Q: The target is molybdenum cofactor biosynthesis protein B.

Target sequence: MSVQEHKQEAPDIVRCKVITVSDTRTDETDKSGKLMISFLEEAGHHIAAYEIVKDEKDALQRSVLAGCMDEQTDAVLLNGGTGIADRDVTIEAITPLFSKELPGFGEIFRMLSYTEDIGSAAIMSRATAGVIQHTAVFSTPGSSGAVKLAMNKLIIPELAHVVREIRKDK

Starting minibinder: MRGRYRERLYDDPAADFYEIQIEDGDRDILVAARKKPDPRANYLLVDPDGVLTPFYTRAEVEAELARLLQ

The predicted pose of the binder on its target:
């Protein structure tokens, strides 16, 4: 086989944009965003961009859309802004953008959160995933515990497969 | 669209796309556009309800903007 053919069969490297949704965090204080990045890099993936975005719908949609338009970005991963307070707008900002939803992500995340982390409080844990055009999008709560759970149990194991499935008929 | 709307351009010279945010009162429209022709959709438009529609041509986007901004 040629080197080009082996590259087609090599483990998929996913190029990721990480978005932390927070009114208050900075690059220096964003533990959850840095944790998300470390999981991706340890799995052999590439960080195409990292951004901290305020809890504002227009800013969120603009940042996500920029990831979808960027030729060098395969997936967008968000953490934060998923609670039920008035300022928590991530789910409302991104869900209308999906061409396909992955409802199993949120379902399994809440089950794992219930059984392994916070018990019945998991009913308030909003997490979602979907496809925007040709870009995989995952949204998790912003706590380090939630990021660790989602990344370790769901996103890292399936990320390359999800991206491959999006691009299958292209 | 003369003076009735506020437009803000986001154009990073290093990026292969730009974005335009259009504010018409409480209604926000976001357009992202590739700088170079591409076989994929060259334009993404997010309407005030948050619904994303892809377009291939500038004429298609301009027609939809005219419809939205009546």
């Amino acid at each position: 086989m040629s080197v080009q053919e082996h590259k087609q069969e090599a483990p998929d490297i996913v190029r990721c944009k990480v978005i932390t949704v927070s009114d208050t965090r900075t690059d220096e204080t964003d533990k959850s965003g840095k944790l998300m990045i470390s999981f991706l890099e340890e799995a052999g993936h590439h960080i195409a961009a990292y951004e901290i975005v305020k809890d504002e719908k227009d800013a969120l949609q603009r940042s996500v859309l920029a990831g979808c338009m960027d030729e060098q970005t395969d997936a967008v991963l968000l953490n934060g802004g998923t609670g039920i307070a008035d300022r928590d707008v991530t789910i409302e900002a991104i869900t209308p953008l999906f061409s396909k939803e992955l409802p199993g992500f949120g379902e399994i995340f809440r089950m794992l959160s219930y059984t392994e982390d916070i018990g019945s409080a998991a009913i308030m844990s909003r997490a979602t995933a979907g496809v925007i055009q040709h870009t995989a999008v995952f949204s998790t709560p912003g706590s380090s515990g939630a990021v660790k759970l989602a990344m370790n149990k769901l996103i890292i194991p399936e990320l390359a497969h999800v991206v491959r499935e999006i691009r299958k008929d292209k | 669209m003369r003076g009735r709307y506020r437009e803000r351009l986001y154009d990073d010279p290093a990026a292969d796309f730009y974005e335009i945010q259009i504010e018409d009162g409480d209604r926000d429209i976001l357009v992202a556009a590739r700088k170079k022709p591409d076989p994929r959709a060259n334009y993404l438009l997010v309407d005030p309800d948050g619904v994303l529609t892809p377009f291939y041509t500038r004429a298609e986007v301009e027609a939809e903007l005219a419809r939205l901004l009546q």

All structures and binding effects here are computed predictions, untested by experiment.

The first trial makes the binder replacements A41L and P54Y. Is predicted binding up, down, or flat?

A: Down, by a lot. In the starting binder, loop residue A41 only grazes target Q133, while P54 in strand 5 rests against it. The variant cannot be placed reliably on the target. The larger side chains may crowd this area, but neither can be blamed separately. The start remains the incumbent, the best design so far.

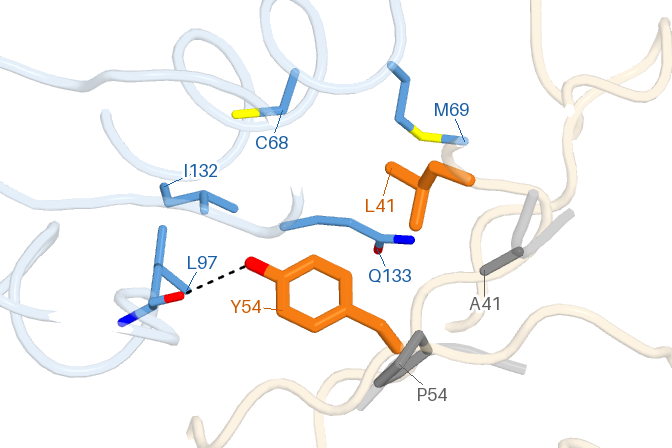
Binder replacements A41L and P54Y near target M69 and Q133, with old side chains gray, new ones orange and target residues blue. Only one of the repeated predictions is pictured each time, with dashes for its possible hydrogen bonds; only those that persist from model to model count as bonds in the text.

Q: Which direction does modeled affinity move with E19I, in strand 2?

A: Sharply downward. Binder E19 lies against target R62, and with isoleucine there is no dependable model of the complex. Losing a negative charge beside the arginine may matter in this particular design, but that is an inference. E19 stays.

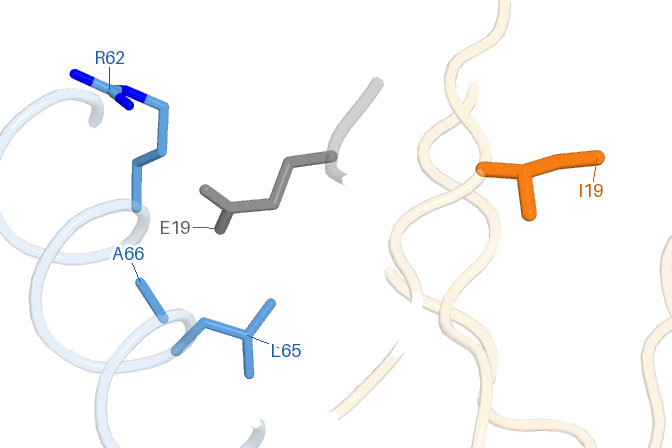
E19I laid onto the earlier design's pose, beside target R62, L65 and A66.

Q: Tell me whether A32G, in strand 3, is expected to bind better or worse than the incumbent.

A: Far worse. The methyl group of binder A32 touches target M69, and the glycine variant has no clear binding position. Glycine removes that nonpolar contact and tends to destabilize strands, either of which could explain the loss. It is dropped.

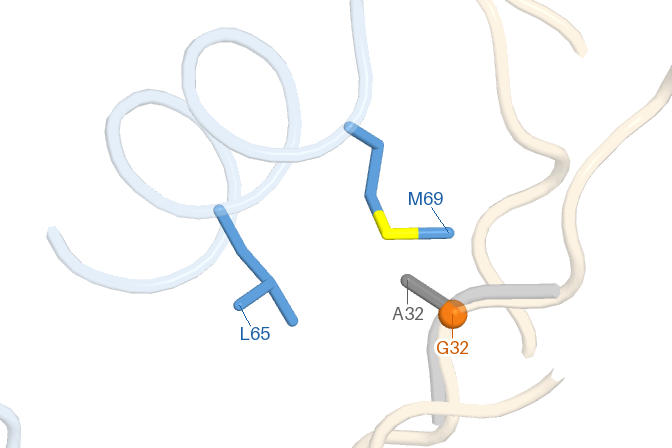
A32G laid onto the earlier design's pose, with target L65 and M69.

Q: What's the predicted verdict on the loop replacement D38S?

A: Favorable: much stronger binding. Binder D38 puts a negative charge near target E71, whereas serine hydrogen-bonds to that glutamate. Binder R34 also gains a salt bridge with it, and binder R40 settles against it. Relieving the repulsion probably lets this whole region engage. The D38S variant becomes the incumbent.

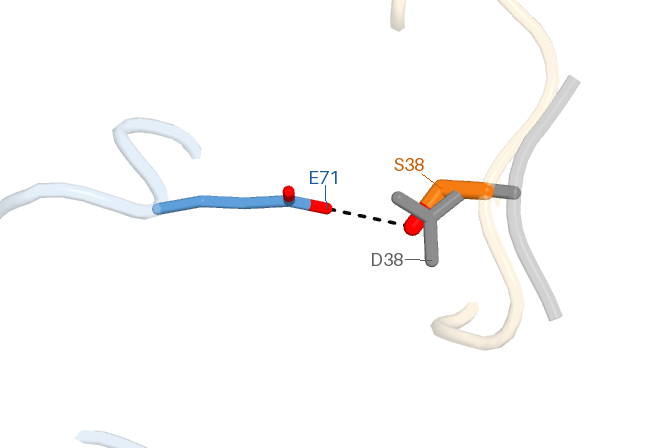
D38S beside target E71.

Q: Up, down, or flat: computed binding after F17Y, in strand 2?

A: Down. Binder F17 covers target A66, M69 and D70, and tyrosine meets the same residues, so the contacts don't explain the decline. The added hydroxyl may be poorly accommodated. F17 is retained.

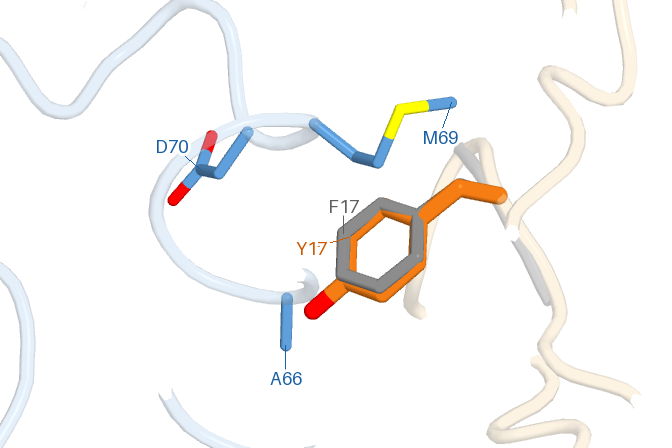
F17Y with target A66, M69 and D70.

Q: Which way does predicted affinity move with Q21L, on the same strand?

A: Nowhere; it stays about level. Binder Q21 hydrogen-bonds to target D58 and R62. Leucine gives up those bonds but still touches the aspartate, suggesting that they add little overall or that nonpolar contact compensates. The incumbent stands.

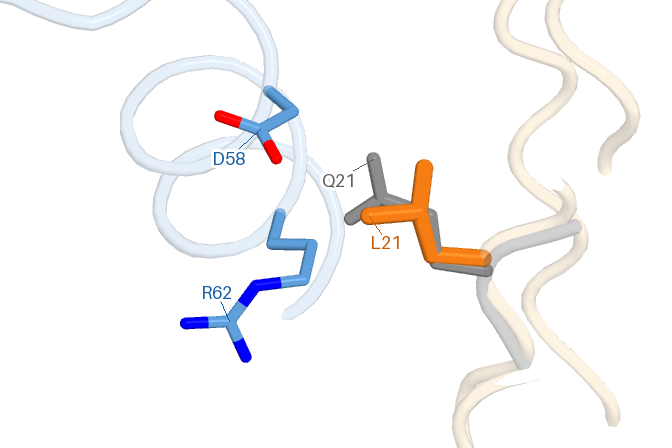
Q21L with target D58 and R62.

Q: Do E19L and L52K together leave modeled binding better or worse?

A: Much worse. Binder E19 meets target R62, and binder L52, in strand 5, sits against target L97 and Q133. The variant has no trustworthy bound arrangement. Putting a charge beside a target leucine could be costly, as could losing the glutamate, and this trial cannot separate them. Neither replacement is kept.

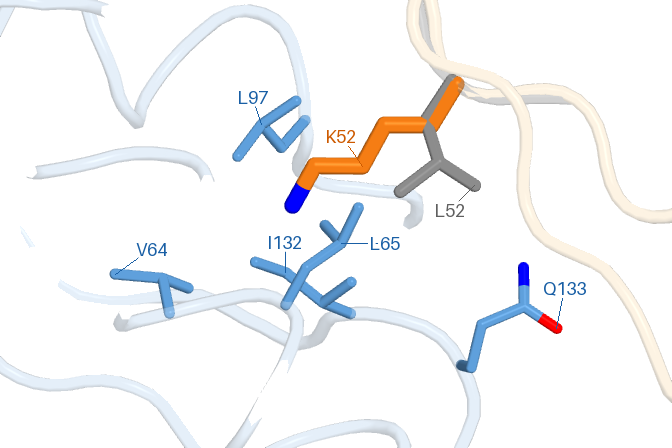
L52K laid onto the earlier design's pose, near target L65, L97, I132 and Q133.

Q: What's the computed verdict on L44K, in strand 4?

A: Unfavorable: far weaker binding. Binder L44 nestles among target L65, M69 and Q133, and with lysine the binder's placement becomes uncertain. This largely hydrophobic patch probably cannot repay the cost of taking a charged group out of water. L44 stays.

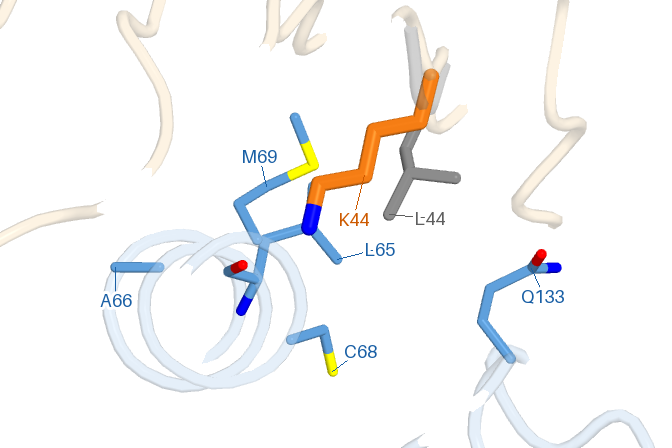
L44K laid onto the earlier design's pose, near target L65, M69 and Q133.

Q: Is expected binding up, down, or flat after L30F and A32M, both in strand 3?

A: Down, steeply. Binder F30 touches target Q61, R62 and L65, as the leucine does. Binder M32 keeps alanine's contacts with target L65 and M69 and also reaches R62 and A66. Meanwhile, binder E19 trades its packing against target R62 for a salt bridge, and binder Q21 loses hold of target D58. The bulk may disturb a close fit, though neither replacement is isolated. Both are dropped.

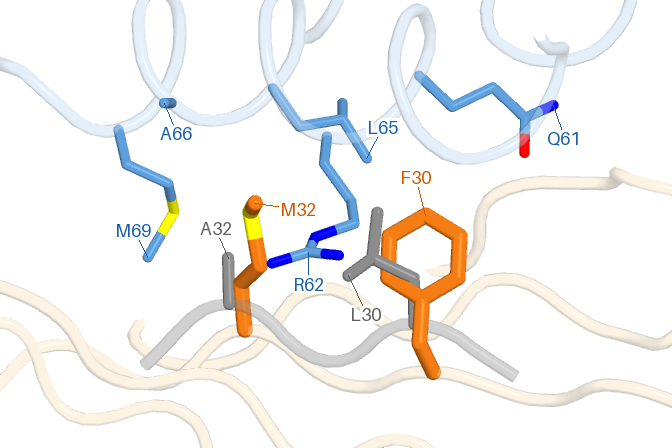
L30F and A32M with target Q61, R62, L65, A66 and M69.

Q: Which direction does modeled affinity take with D28T and L45V?

A: Upward. Binder D28, in strand 3, hardly reaches target D58, whereas threonine rests against it. Position 45, in strand 4, makes no consistent target contact before or after. The gain comes even though binder Q21 loses target D58 and binder L30 loses target L65. Removing an acid near another acid is a plausible cause, but valine's preference for strands could also help. Both replacements enter the incumbent.

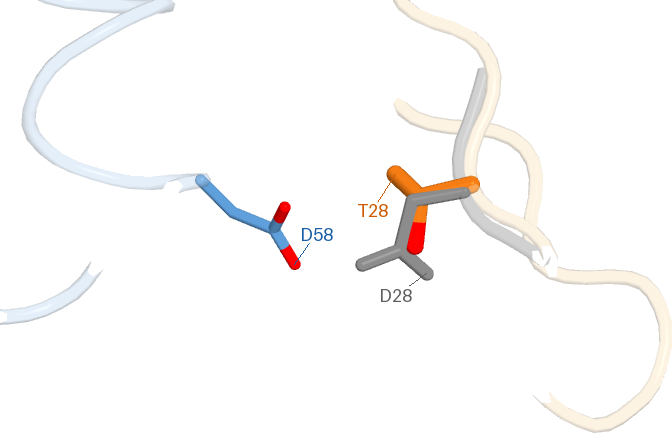
D28T beside target D58.

Q: Tell me whether Q21R is predicted to bind better or worse than this incumbent.

A: Far worse. Binder Q21 now hydrogen-bonds to target R62, and the arginine variant yields no reliable complex. Since neutral leucine is tolerated in an earlier design, a long, positive side chain near the target's arginine seems a likelier problem than the lost bond. Q21 stays.

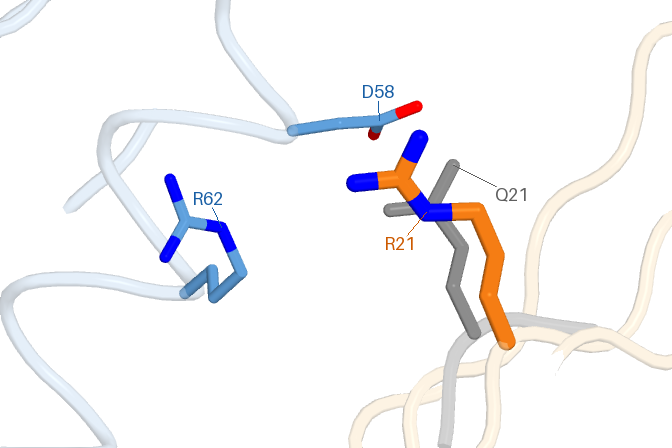
Q21R with target D58 and R62.

Q: What's the modeled verdict on A32F?

A: Unfavorable: much weaker binding. The ring touches target L65 and M69, as alanine does, but its surroundings shift. Binder T28 loses target D58, and binder L52 exchanges target Q133 for L65. Binder E19 gains a salt bridge with target R62, and binder E23 is no longer near the like charge of target D58, yet these apparent benefits fall short. The ring may wedge the surfaces out of alignment. A32 is retained.

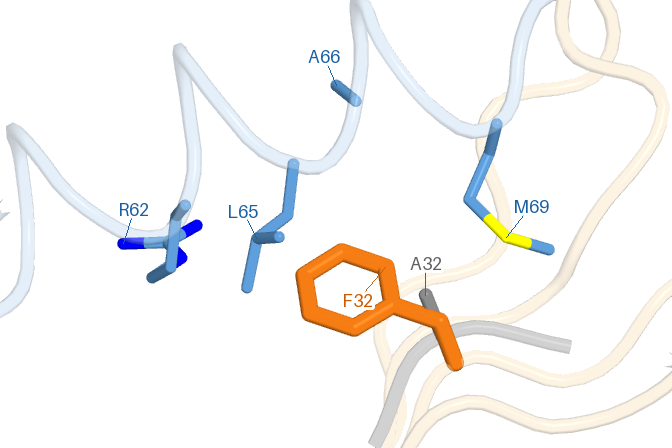
A32F with target R62, L65, A66 and M69.

Q: Up, down, or flat: predicted binding after Q21R together with R40N?

A: Down, heavily. Binder Q21 bonds to target R62, while binder loop residue R40 lies against target E71 and H134, near the like charge of target R167. The variant cannot be positioned with confidence. Q21R alone already gives a large predicted loss, so this shows only that R40N does not rescue it. The incumbent is unchanged.

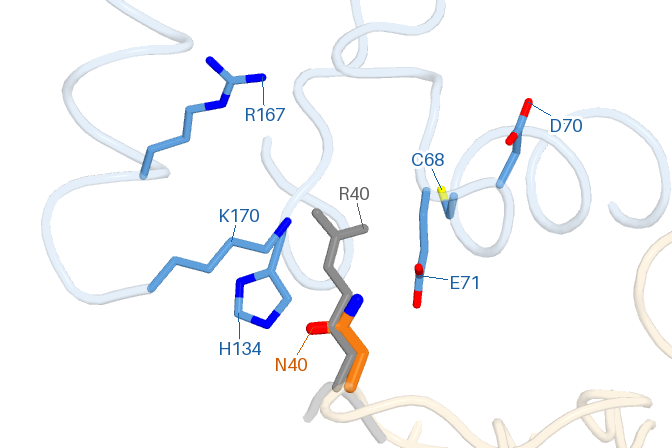
R40N near target E71, H134 and R167.

Q: Which way does computed affinity move with F17V?

A: Downward. Valine touches target R62 instead of the ring's partners, target A66, M69 and D70, which now meet binder D12, A15 and A14, respectively. Binder E19 and Q21 both lose target R62. The binder appears to resettle around the smaller side chain without making up for the ring. F17 stays.

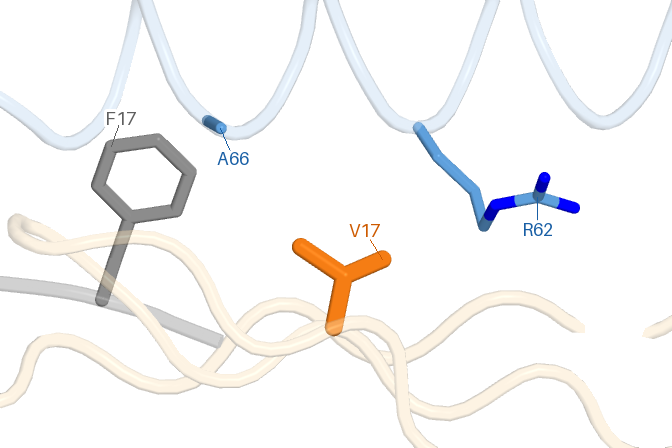
F17V with the old binder laid onto the new pose, beside target R62 and A66.

Q: Does E19I, made on the present incumbent, leave predicted binding better or worse?

A: Better. Binder E19 lies against target R62 and A66, whereas isoleucine meets target L65 and A66, a good nonpolar match. Binder L30 also regains target L65. The same replacement fares very badly in the starting design, which lacks D38S, D28T and L45V. Perhaps those changes secure the interface enough to make the glutamate dispensable. E19I joins the incumbent.

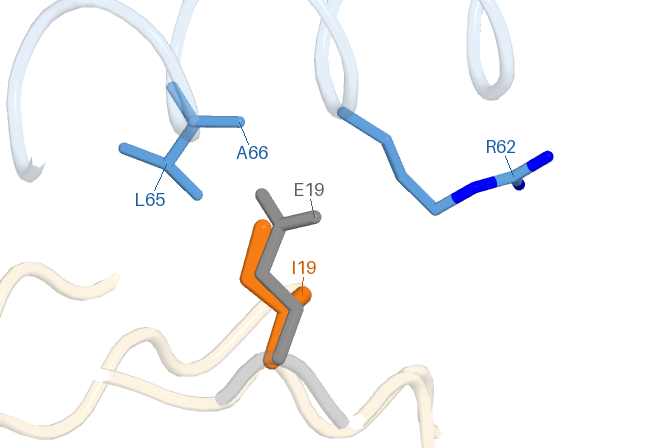
E19I with target R62, L65 and A66.

Q: What's the expected binding verdict on R27V, in strand 3?

A: Indifferent: no real change. Neither arginine nor valine at binder position 27 keeps in contact with the target, which fits the level result. The incumbent retains R27.

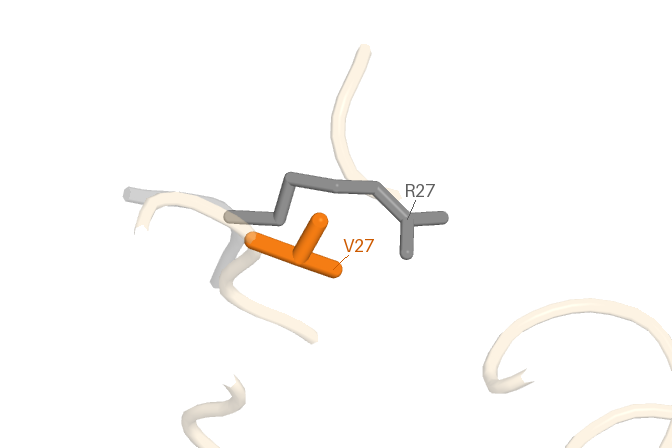
R27V, with no target residue close enough to be drawn.

Q: Which design is best overall?

A: The one carrying E19I, D28T, D38S and L45V. It is predicted to bind far better than the start, and its interface is modeled with confidence.

Final sequence: MRGRYRERLYDDPAADFYIIQIEDGDRTILVAARKKPSPRANYLVVDPDGVLTPFYTRAEVEAELARLLQ

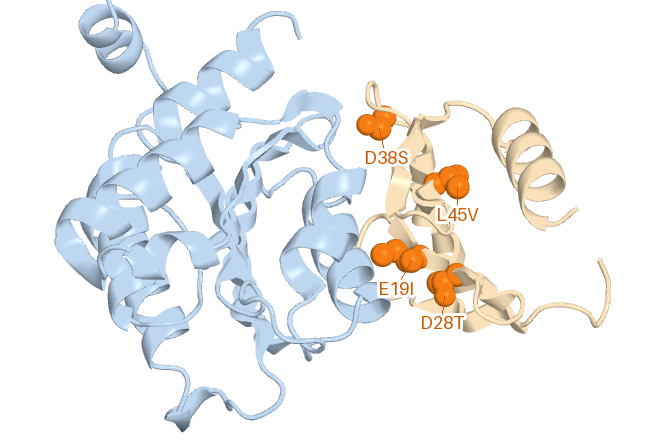
The whole final complex, with the target pale blue, the binder pale orange and side chains that differ from the start as orange spheres.

Q: What does this target want from a binder?

A: The predictions favor a closely fitting nonpolar sheet face over the target's helical residues L65, A66, M69 and L97. Binder F17, I19, L30, A32, L44, V46 and L52 supply it. Phenylalanine does better at 17 than tyrosine or valine, alanine better at 32 than glycine or phenylalanine, and leucine far better at 44 than lysine. Isoleucine at 19 helps only in the already improved design. Evidence for binder L30, L52 and P54 is less direct, since each changes only alongside another position, and V46 is never varied.

Around that face, the predictions favor small, neutral polar side chains over aspartates near the target's acids: binder S38 at target E71, supported by binder R34 and R40, and probably binder T28 at target D58, though it shares credit with binder V45. Binder position 21 accepts glutamine or leucine. The features to avoid appear to be arginine at 21, negative charge facing target E71, lysine in the hydrophobic patch and extra bulk at 32.